# Mutations in a minibinder against a Nocardioides glycosyl transferase

The starting design was a 64-residue minibinder with two helices joined by a loop, modelled against a family 2 glycosyl transferase from Nocardioides.

Target sequence: MTVHPPEPDSTALMAELAAARAELAQLRTAQEQVAEREAELVAARDAAERIARTLSEALADRVRIDAAGRGRGSGLLKGRQKPVTRDEEAQLELIRGSELWDAAWYLRTYPDVIELGEDPALHFVRHPYYPVRHPSPRFDVRQYLIDHPDAVEQRINPLVHFLLTPESQGADAYPPKPR

Starting binder sequence: SREERRRRIAREFERNIALAELLIKRLEKILEEDPDGRIAKLIKTAKEGIKKPKELEAEATAHA

The two are predicted to dock like this:
Amino acid sequence: MTVHPPEPDSTALMAELAAARAELAQLRTAQEQVAEREAELVAARDAAERIARTLSEALADRVRIDAAGRGRGSGLLKGRQKPVTRDEEAQLELIRGSELWDAAWYLRTYPDVIELGEDPALHFVRHPYYPVRHPSPRFDVRQYLIDHPDAVEQRINPLVHFLLTPESQGADAYPPKPR
Amino acid sequence: SREERRRRIAREFERNIALAELLIKRLEKILEEDPDGRIAKLIKTAKEGIKKPKELEAEATAHA
Repeated sequence: MTVHPPEPDSTALMAELAAARAELAQLRTAQEQVAEREAELVAARDAAERIARTLSEALADRVRIDAAGRGRGSGLLKGRQKPVTRDEEAQLELIRGSELWDAAWYLRTYPDVIELGEDPALHFVRHPYYPVRHPSPRFDVRQYLIDHPDAVEQRINPLVHFLLTPESQGADAYPPKPR
Repeated sequence: SREERRRRIAREFERNIALAELLIKRLEKILEEDPDGRIAKLIKTAKEGIKKPKELEAEATAHA
């Protein structure tokens, strides 16, 4: 036995339902607009990243070519740097030959190197500490120095120190990737 | 949150634009040693290429 309460004016109820539907539509539109703005931000970020990557690769490649011609008086790096020592040349040869060195990544990661106009590999040879700088995403200098405090004591560049060990043979990361 | 993610993405965008502008400025300084015009072409392409992302980012944040 169900007693029906007095019915509200059906015109007023229909007006309330129409207003509720309009509000739900407004909320759906607002959610779609937020999603569209976020997608645009992601697209803008990704496009800017591709441009920076392409430019850093071009700069790294040009610096590598000029470094190979350093004895011929290349103009790209002249006039701004202290003379490279024999010890530094030996370190550069090791570093540039390693898959653990990524010049384009180094330039993007440490933008002050771009402004200084320095050879990124030589900068890493001379300034691996204060602050710690990594040669690539594959080699963690901070972890390496924790594991090998003798590198600090001997004032040897951390990547150079690693490359002179037998364990570096065939290594593609430090610390080694988990199996 | 969604707002924290959006702010992170915008910050990453601004960092990438600043990097691109620094790299362009550095590459422009070596143009005198660009005999086949490869660097100049990359610079032109990059300058044109960043216009659209800057417009998209500006539109996305215009009502913030």

The binder's first helix lay along a long target helix, placing Ile9, Phe13, Leu23 and Leu27 against a largely nonpolar strip running from target Leu41 to Leu59. Binder Arg5 and Glu12 formed salt bridges with target Glu38 and Arg45, while binder Leu19 and Leu22 reached a second target segment around Pro111. The binder's second helix added contacts along the strip. All structures and changes in binding described here were computed, and none was measured.

## R26E and I50F

The predicted effect of R26E with I50F on binding was neutral. Binder Arg26 had rested against target Leu59 and Ile114; glutamate kept the Leu59 contact and traded the other for a salt bridge with target Arg80. In the second helix, Phe50 met target Ile51, as isoleucine had. The starting design remained the current lead.

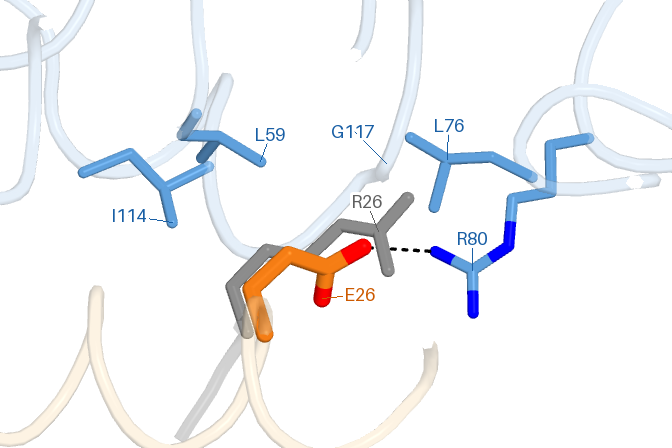
R26E near target Leu59, Arg80 and Ile114, with the old side chain in gray, the new one in orange and target residues in blue. Throughout, dashed lines are the polar contacts of just the one model drawn; some don't hold up in repeat predictions, and the text doesn't count them.

## N16F

N16F was predicted to strengthen binding. Midway along the binder's first helix, Asn16 had touched target Ala48 and Glu49 and hydrogen-bonded to the Arg45 backbone. Phenylalanine gave up that bond and packed against all three residues. Covering the alanine and the aliphatic parts of its charged neighbours was probably worth more than the polar interaction. This mutant became the current lead.

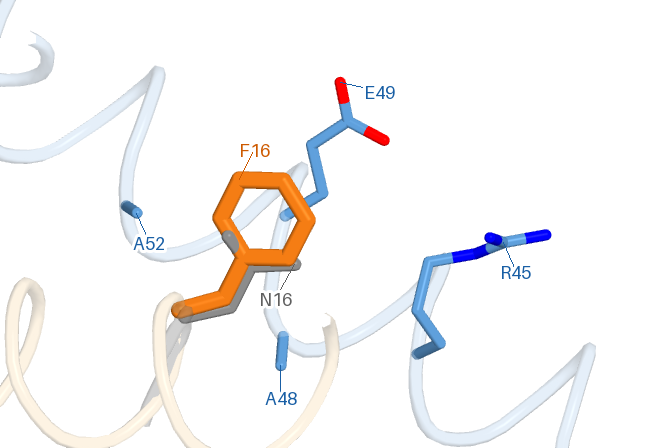
N16F beside target Arg45, Ala48, Glu49 and Ala52.

## A10L and L19F

When A10L and L19F were introduced, predicted binding weakened sharply. Leu10 settled against target Leu41, which alanine had only grazed. Binder Leu19 had contacted target Arg108 and Pro111, whereas phenylalanine left Pro111 and added Ala52, Leu107 and Ile114. Binder Arg15 lost its hydrogen bond to the target Arg108 backbone, and binder Phe13 and Ile17 lost target Ala48. The added bulk may have disturbed neighbouring packing, and neither mutation was kept.

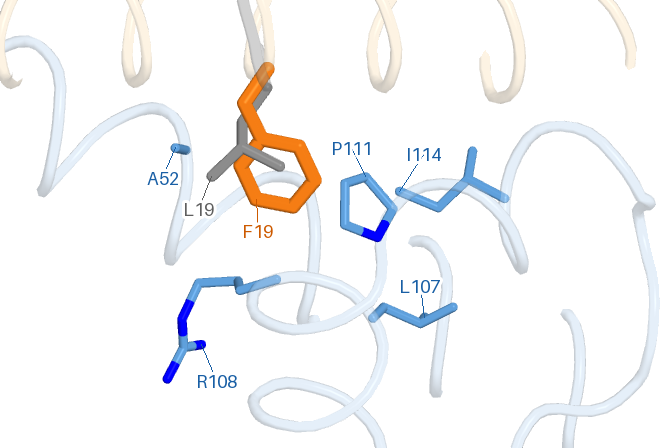
L19F among target Ala52, Leu107, Arg108, Pro111 and Ile114.

## L19F and D34N

With L19F and D34N on the binder, computed binding was down relative to the current lead. Phe19 again spread across more target residues, this time retaining Pro111, and the binder's Arg15 hydrogen bond again disappeared. In the loop, Asn34 gave up the salt bridge that aspartate had made with target Arg62. Either mutation could have contributed, and both were dropped.

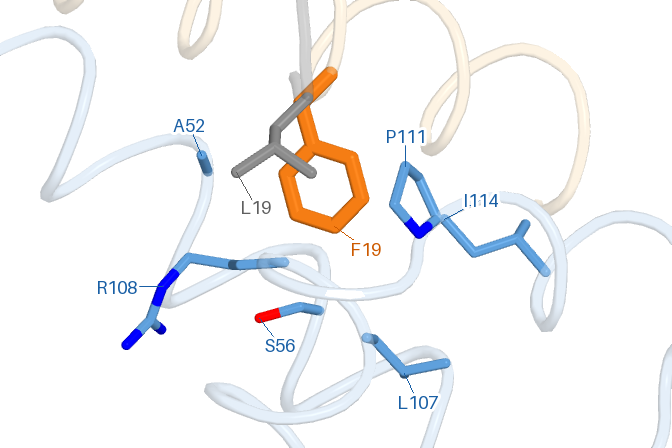
L19F with target Ala52, Ser56, Leu107, Arg108, Pro111 and Ile114.

## L19Y and E33D

Once L19Y and E33D were made, modelled recognition of the target deteriorated. Tyr19 packed more widely than leucine and hydrogen-bonded to the backbones of target Leu107 and Arg108, while binder Arg15 lost its bond. Binder Glu33 had only brushed target Gly75 and Leu76 in the current lead's model; aspartate paired with target Arg62 but approached the like-charged Asp66. Despite its new polar contacts, the mutant was set aside.

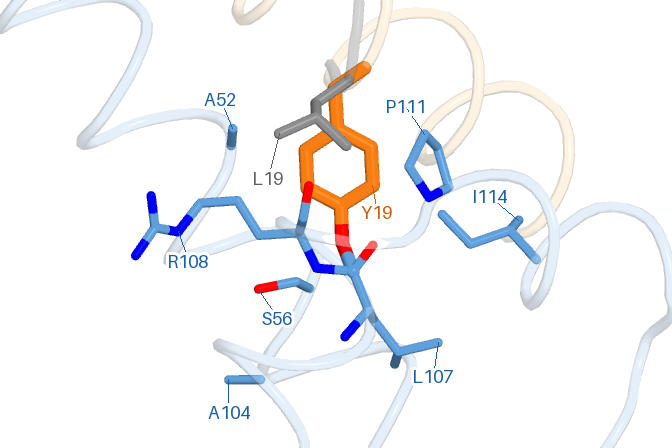
L19Y near target Ala52, Ser56, Leu107, Arg108, Pro111 and Ile114.

## A46V

With A46V included, the binder was expected to track the current lead closely. In the second helix, valine kept alanine's contact with target Leu55 and also reached Ile51. There appeared to be room for a slightly larger nonpolar side chain but little to gain, so Ala46 stayed.

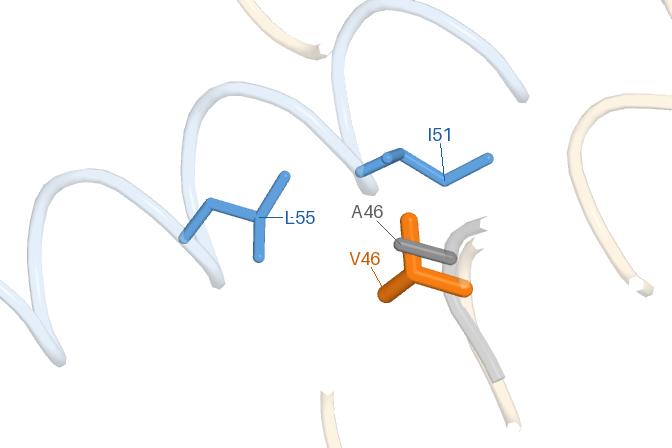
A46V beside target Ile51 and Leu55.

## R6H and L19E

The computed effect of R6H with L19E on binding was unfavorable. His6 retained arginine's contact with target Glu38 and added Leu41. Glu19 formed a salt bridge with target Arg108 but lost Pro111, and the binder's Arg15 hydrogen bond was absent. A charge pair may have been a poor substitute for leucine's nonpolar packing, although neither mutation was tested alone. Both were discarded.

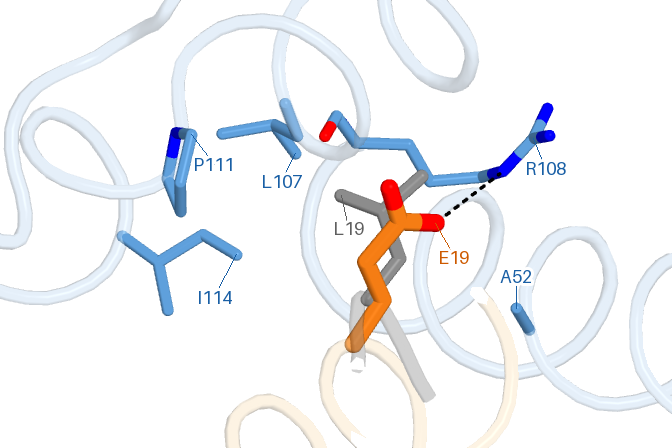
L19E among target Ala52, Leu107, Arg108, Pro111 and Ile114.

## R6S and F13Q

R6S with F13Q was predicted to leave binding essentially unchanged. Ser6 lost arginine's packing against target Glu38. Gln13 still met target Ala44 and Arg45 but, unlike phenylalanine, missed Ala48. The ring therefore seemed dispensable, at least alongside Ser6, and the current lead stood.

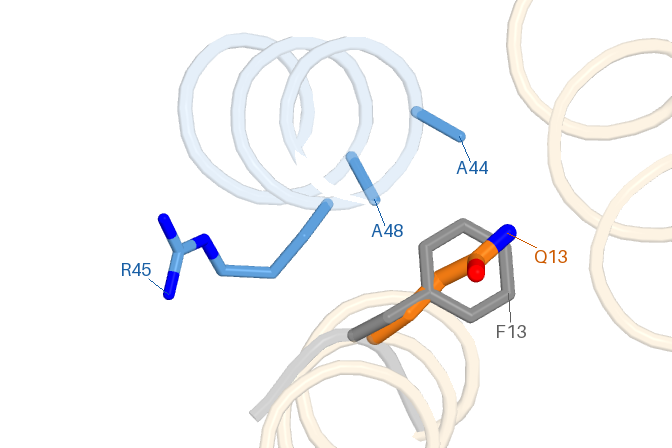
F13Q beside target Ala44, Arg45 and Ala48.

## L42E

When L42E was introduced, predicted binding stayed about the same. At this second-helix position, both leucine and glutamate merely skirted target Thr54, Leu55 and Ala58, which probably explained why a charge was tolerated. The binder's Arg15 hydrogen bond vanished here too, suggesting that its loss alone did not explain the results at position 19. Leu42 was retained.

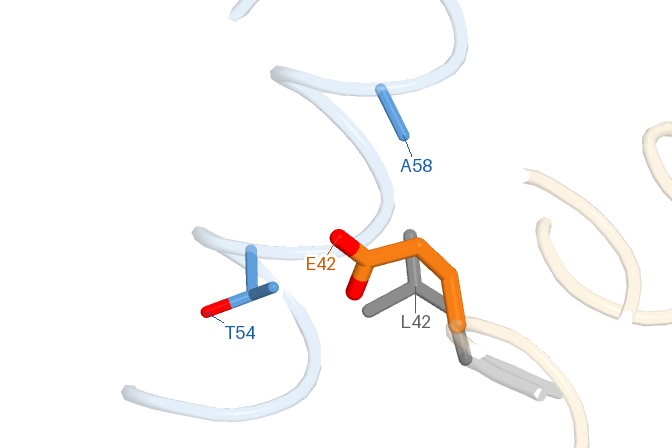
L42E near target Thr54 and Ala58.

## L23Y

With L23Y on the binder, computed binding fell below that of the current lead. Leu23 had bridged the two target segments, touching Ala52, Leu55, Ser56, Leu59 and Ile114. Tyrosine hydrogen-bonded to the backbones of target Leu107 and Arg108 but left Leu59. Binder Leu19 and Leu27 also lost target Arg108 and Leu55, respectively. The longer, more polar side chain probably disrupted this leucine cluster and was not kept.

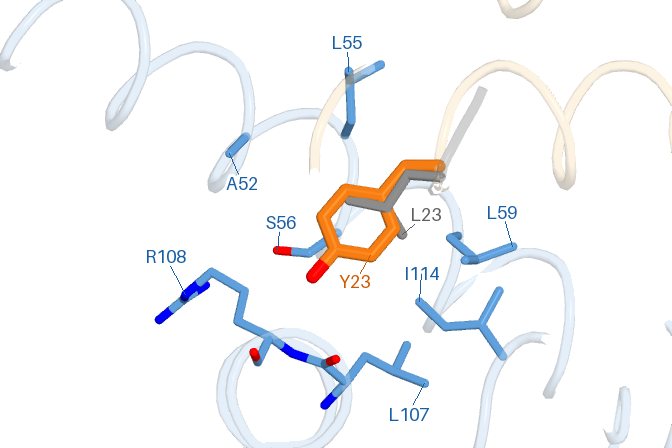
L23Y among target Ala52, Leu55, Ser56, Leu59, Leu107, Arg108 and Ile114.

## L19Y

Once L19Y was made alone, modelled recognition deteriorated greatly. Tyrosine contacted target Arg108 and Pro111, as leucine had, without the backbone hydrogen bonds seen alongside E33D, and binder Arg15 again lost its bond. These contacts did not explain the size of the drop, but the single mutation showed that the predictions preferred leucine, which stayed.

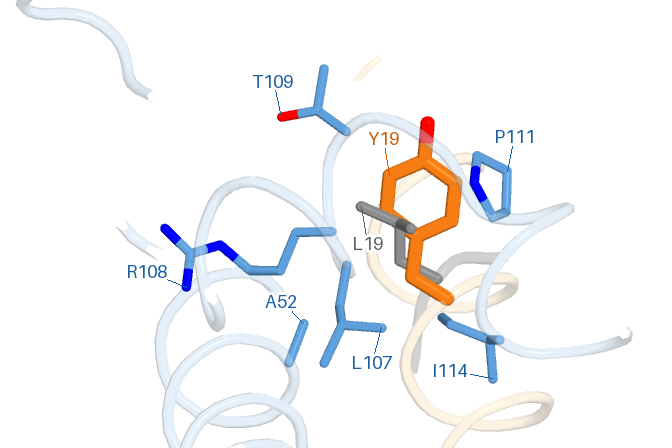
L19Y with target Leu107, Arg108, Thr109, Pro111 and Ile114.

## R5K and L42F

With R5K and L42F included, expected binding remained close to that of the current lead. Lys5 lost arginine's salt bridge with target Glu38, while Phe42 packed against target Ala58, which leucine had scarcely reached. The effects may have cancelled, or both may have been small. Neither mutation was carried forward.

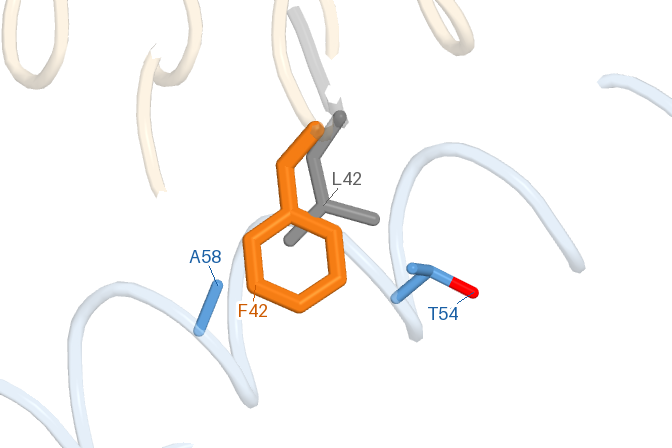
L42F near target Thr54 and Ala58.

## L22E and L27I

The predicted effect of L22E with L27I was strongly unfavorable. Binder Leu22 had rested against target Glu115, so glutamate brought two negative charges together. Ile27 kept leucine's contacts with target Leu55 and Leu59 and added Leu13 and Leu17. The binder shifted on the target, and its Ala46 and Ile50 lost their packing. Repulsion was a plausible cause, though isoleucine's branching could also have mattered. The pair was rejected.

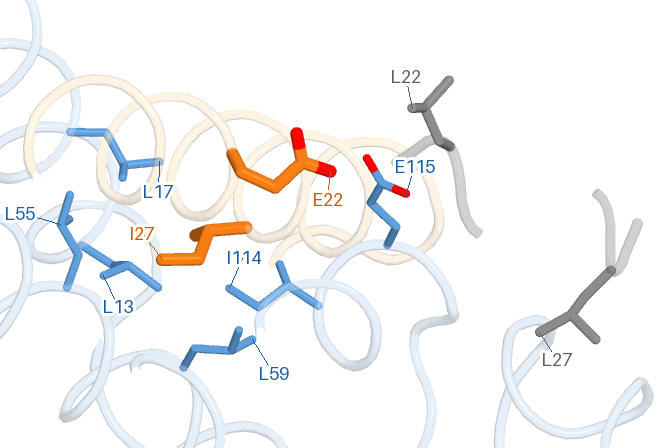
L22E and L27I, with the old binder overlaid on the new pose, near target Leu13, Leu17, Leu55, Leu59, Ile114 and Glu115.

## E14N and E57V

E14N with E57V was predicted to strengthen binding. Binder position 14 made no consistent target contact before or after. In the second helix, Val57 met target Leu41, as glutamate had, and binder Arg6 gained a contact with the same residue. Valine plausibly suited this nonpolar neighbour better, and removing two negative charges may have helped near the acidic target helix, but the contributions could not be separated. This mutant, which also carried N16F, became the current lead.

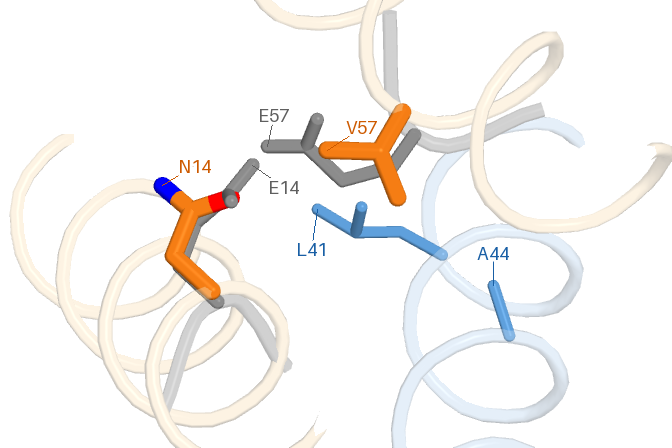
E57V and E14N, shown with target Leu41 and Ala44.

## E33I

When E33I was introduced, predicted binding weakened. In the new lead, binder loop residue Glu33 held target Arg62 through a backbone hydrogen bond and a salt bridge. Isoleucine preserved only the backbone bond, pointing to the lost charge pair as the likely cost. Glu33 was retained.

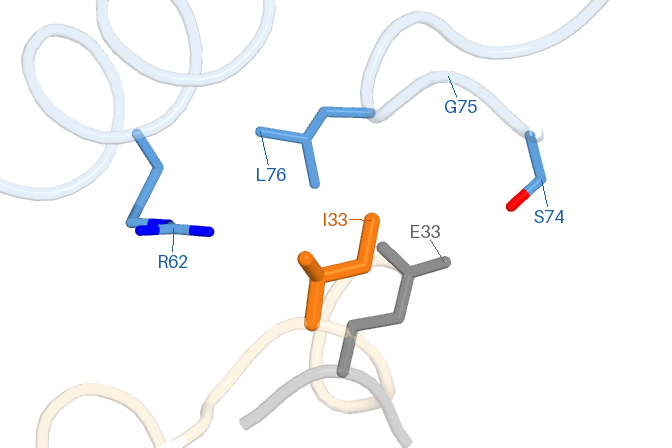
E33I near target Arg62, Ser74, Gly75 and Leu76.

## L19F and I30V

With L19F and I30V on the binder, computed binding was far below that of the current lead. Phe19 left target Arg108 and Pro111 for Ala52, Ser56, Leu107 and Ile114. The shorter Val30 kept target Leu76 but lost Arg62, and binder Arg15 and Glu33 both lost hydrogen bonds. The result again suggested a poorly fitting ring at position 19, though L19F was never tested alone. Neither mutation was kept.

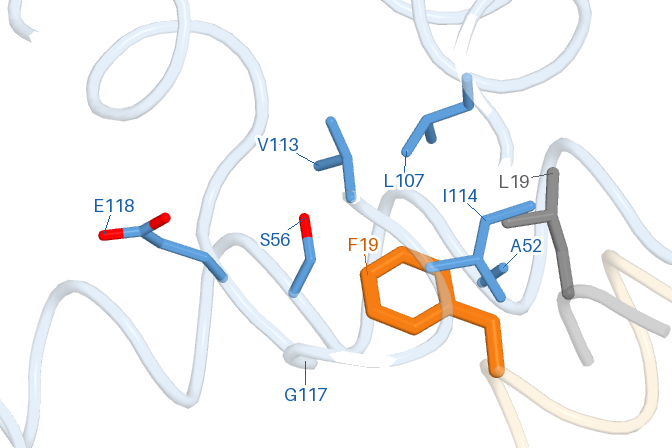
L19F among target Ala52, Ser56, Leu107, Val113 and Ile114.

## The final design: E14N, N16F and E57V

The best design carried E14N, N16F and E57V. It was predicted to bind far better than the starting design, and its interface was modelled with confidence.

Final binder sequence: SREERRRRIAREFNRFIALAELLIKRLEKILEEDPDGRIAKLIKTAKEGIKKPKELVAEATAHA

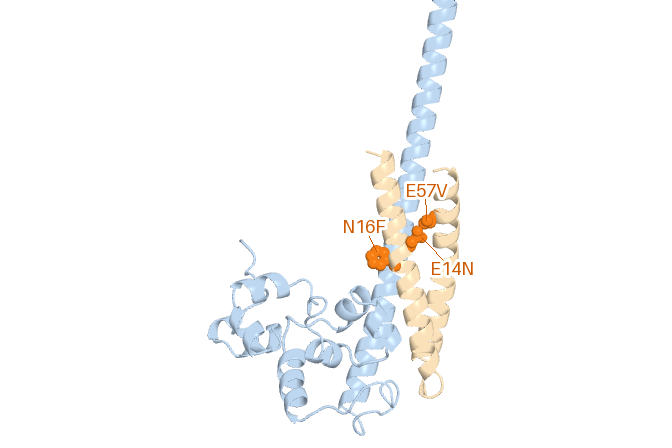
The final complex, with the target in pale blue, the binder in pale orange and the E14N, N16F and E57V side chains as orange spheres.

Against this target, the predictions favored a binder helix covering the target's Leu41 to Leu59 strip, with phenylalanine at binder position 16 and leucines at 19 and 23, where the two target segments met. They also supported retaining nonpolar Leu22, Leu27 and Ile30 and adopting uncharged Asn14 with Val57, although that evidence came from paired mutations. Binder position 33 favored an acidic side chain facing target Arg62, while positions 13, 42, 46 and 50 tolerated the substitutions tried.

The changes to avoid in the binder were aromatic or acidic residues at 19, tyrosine at 23 and, probably, a negative charge at 22 beside target Glu115. At 19 and 23, the predictions preferred leucine even when its replacement made additional contacts or hydrogen bonds.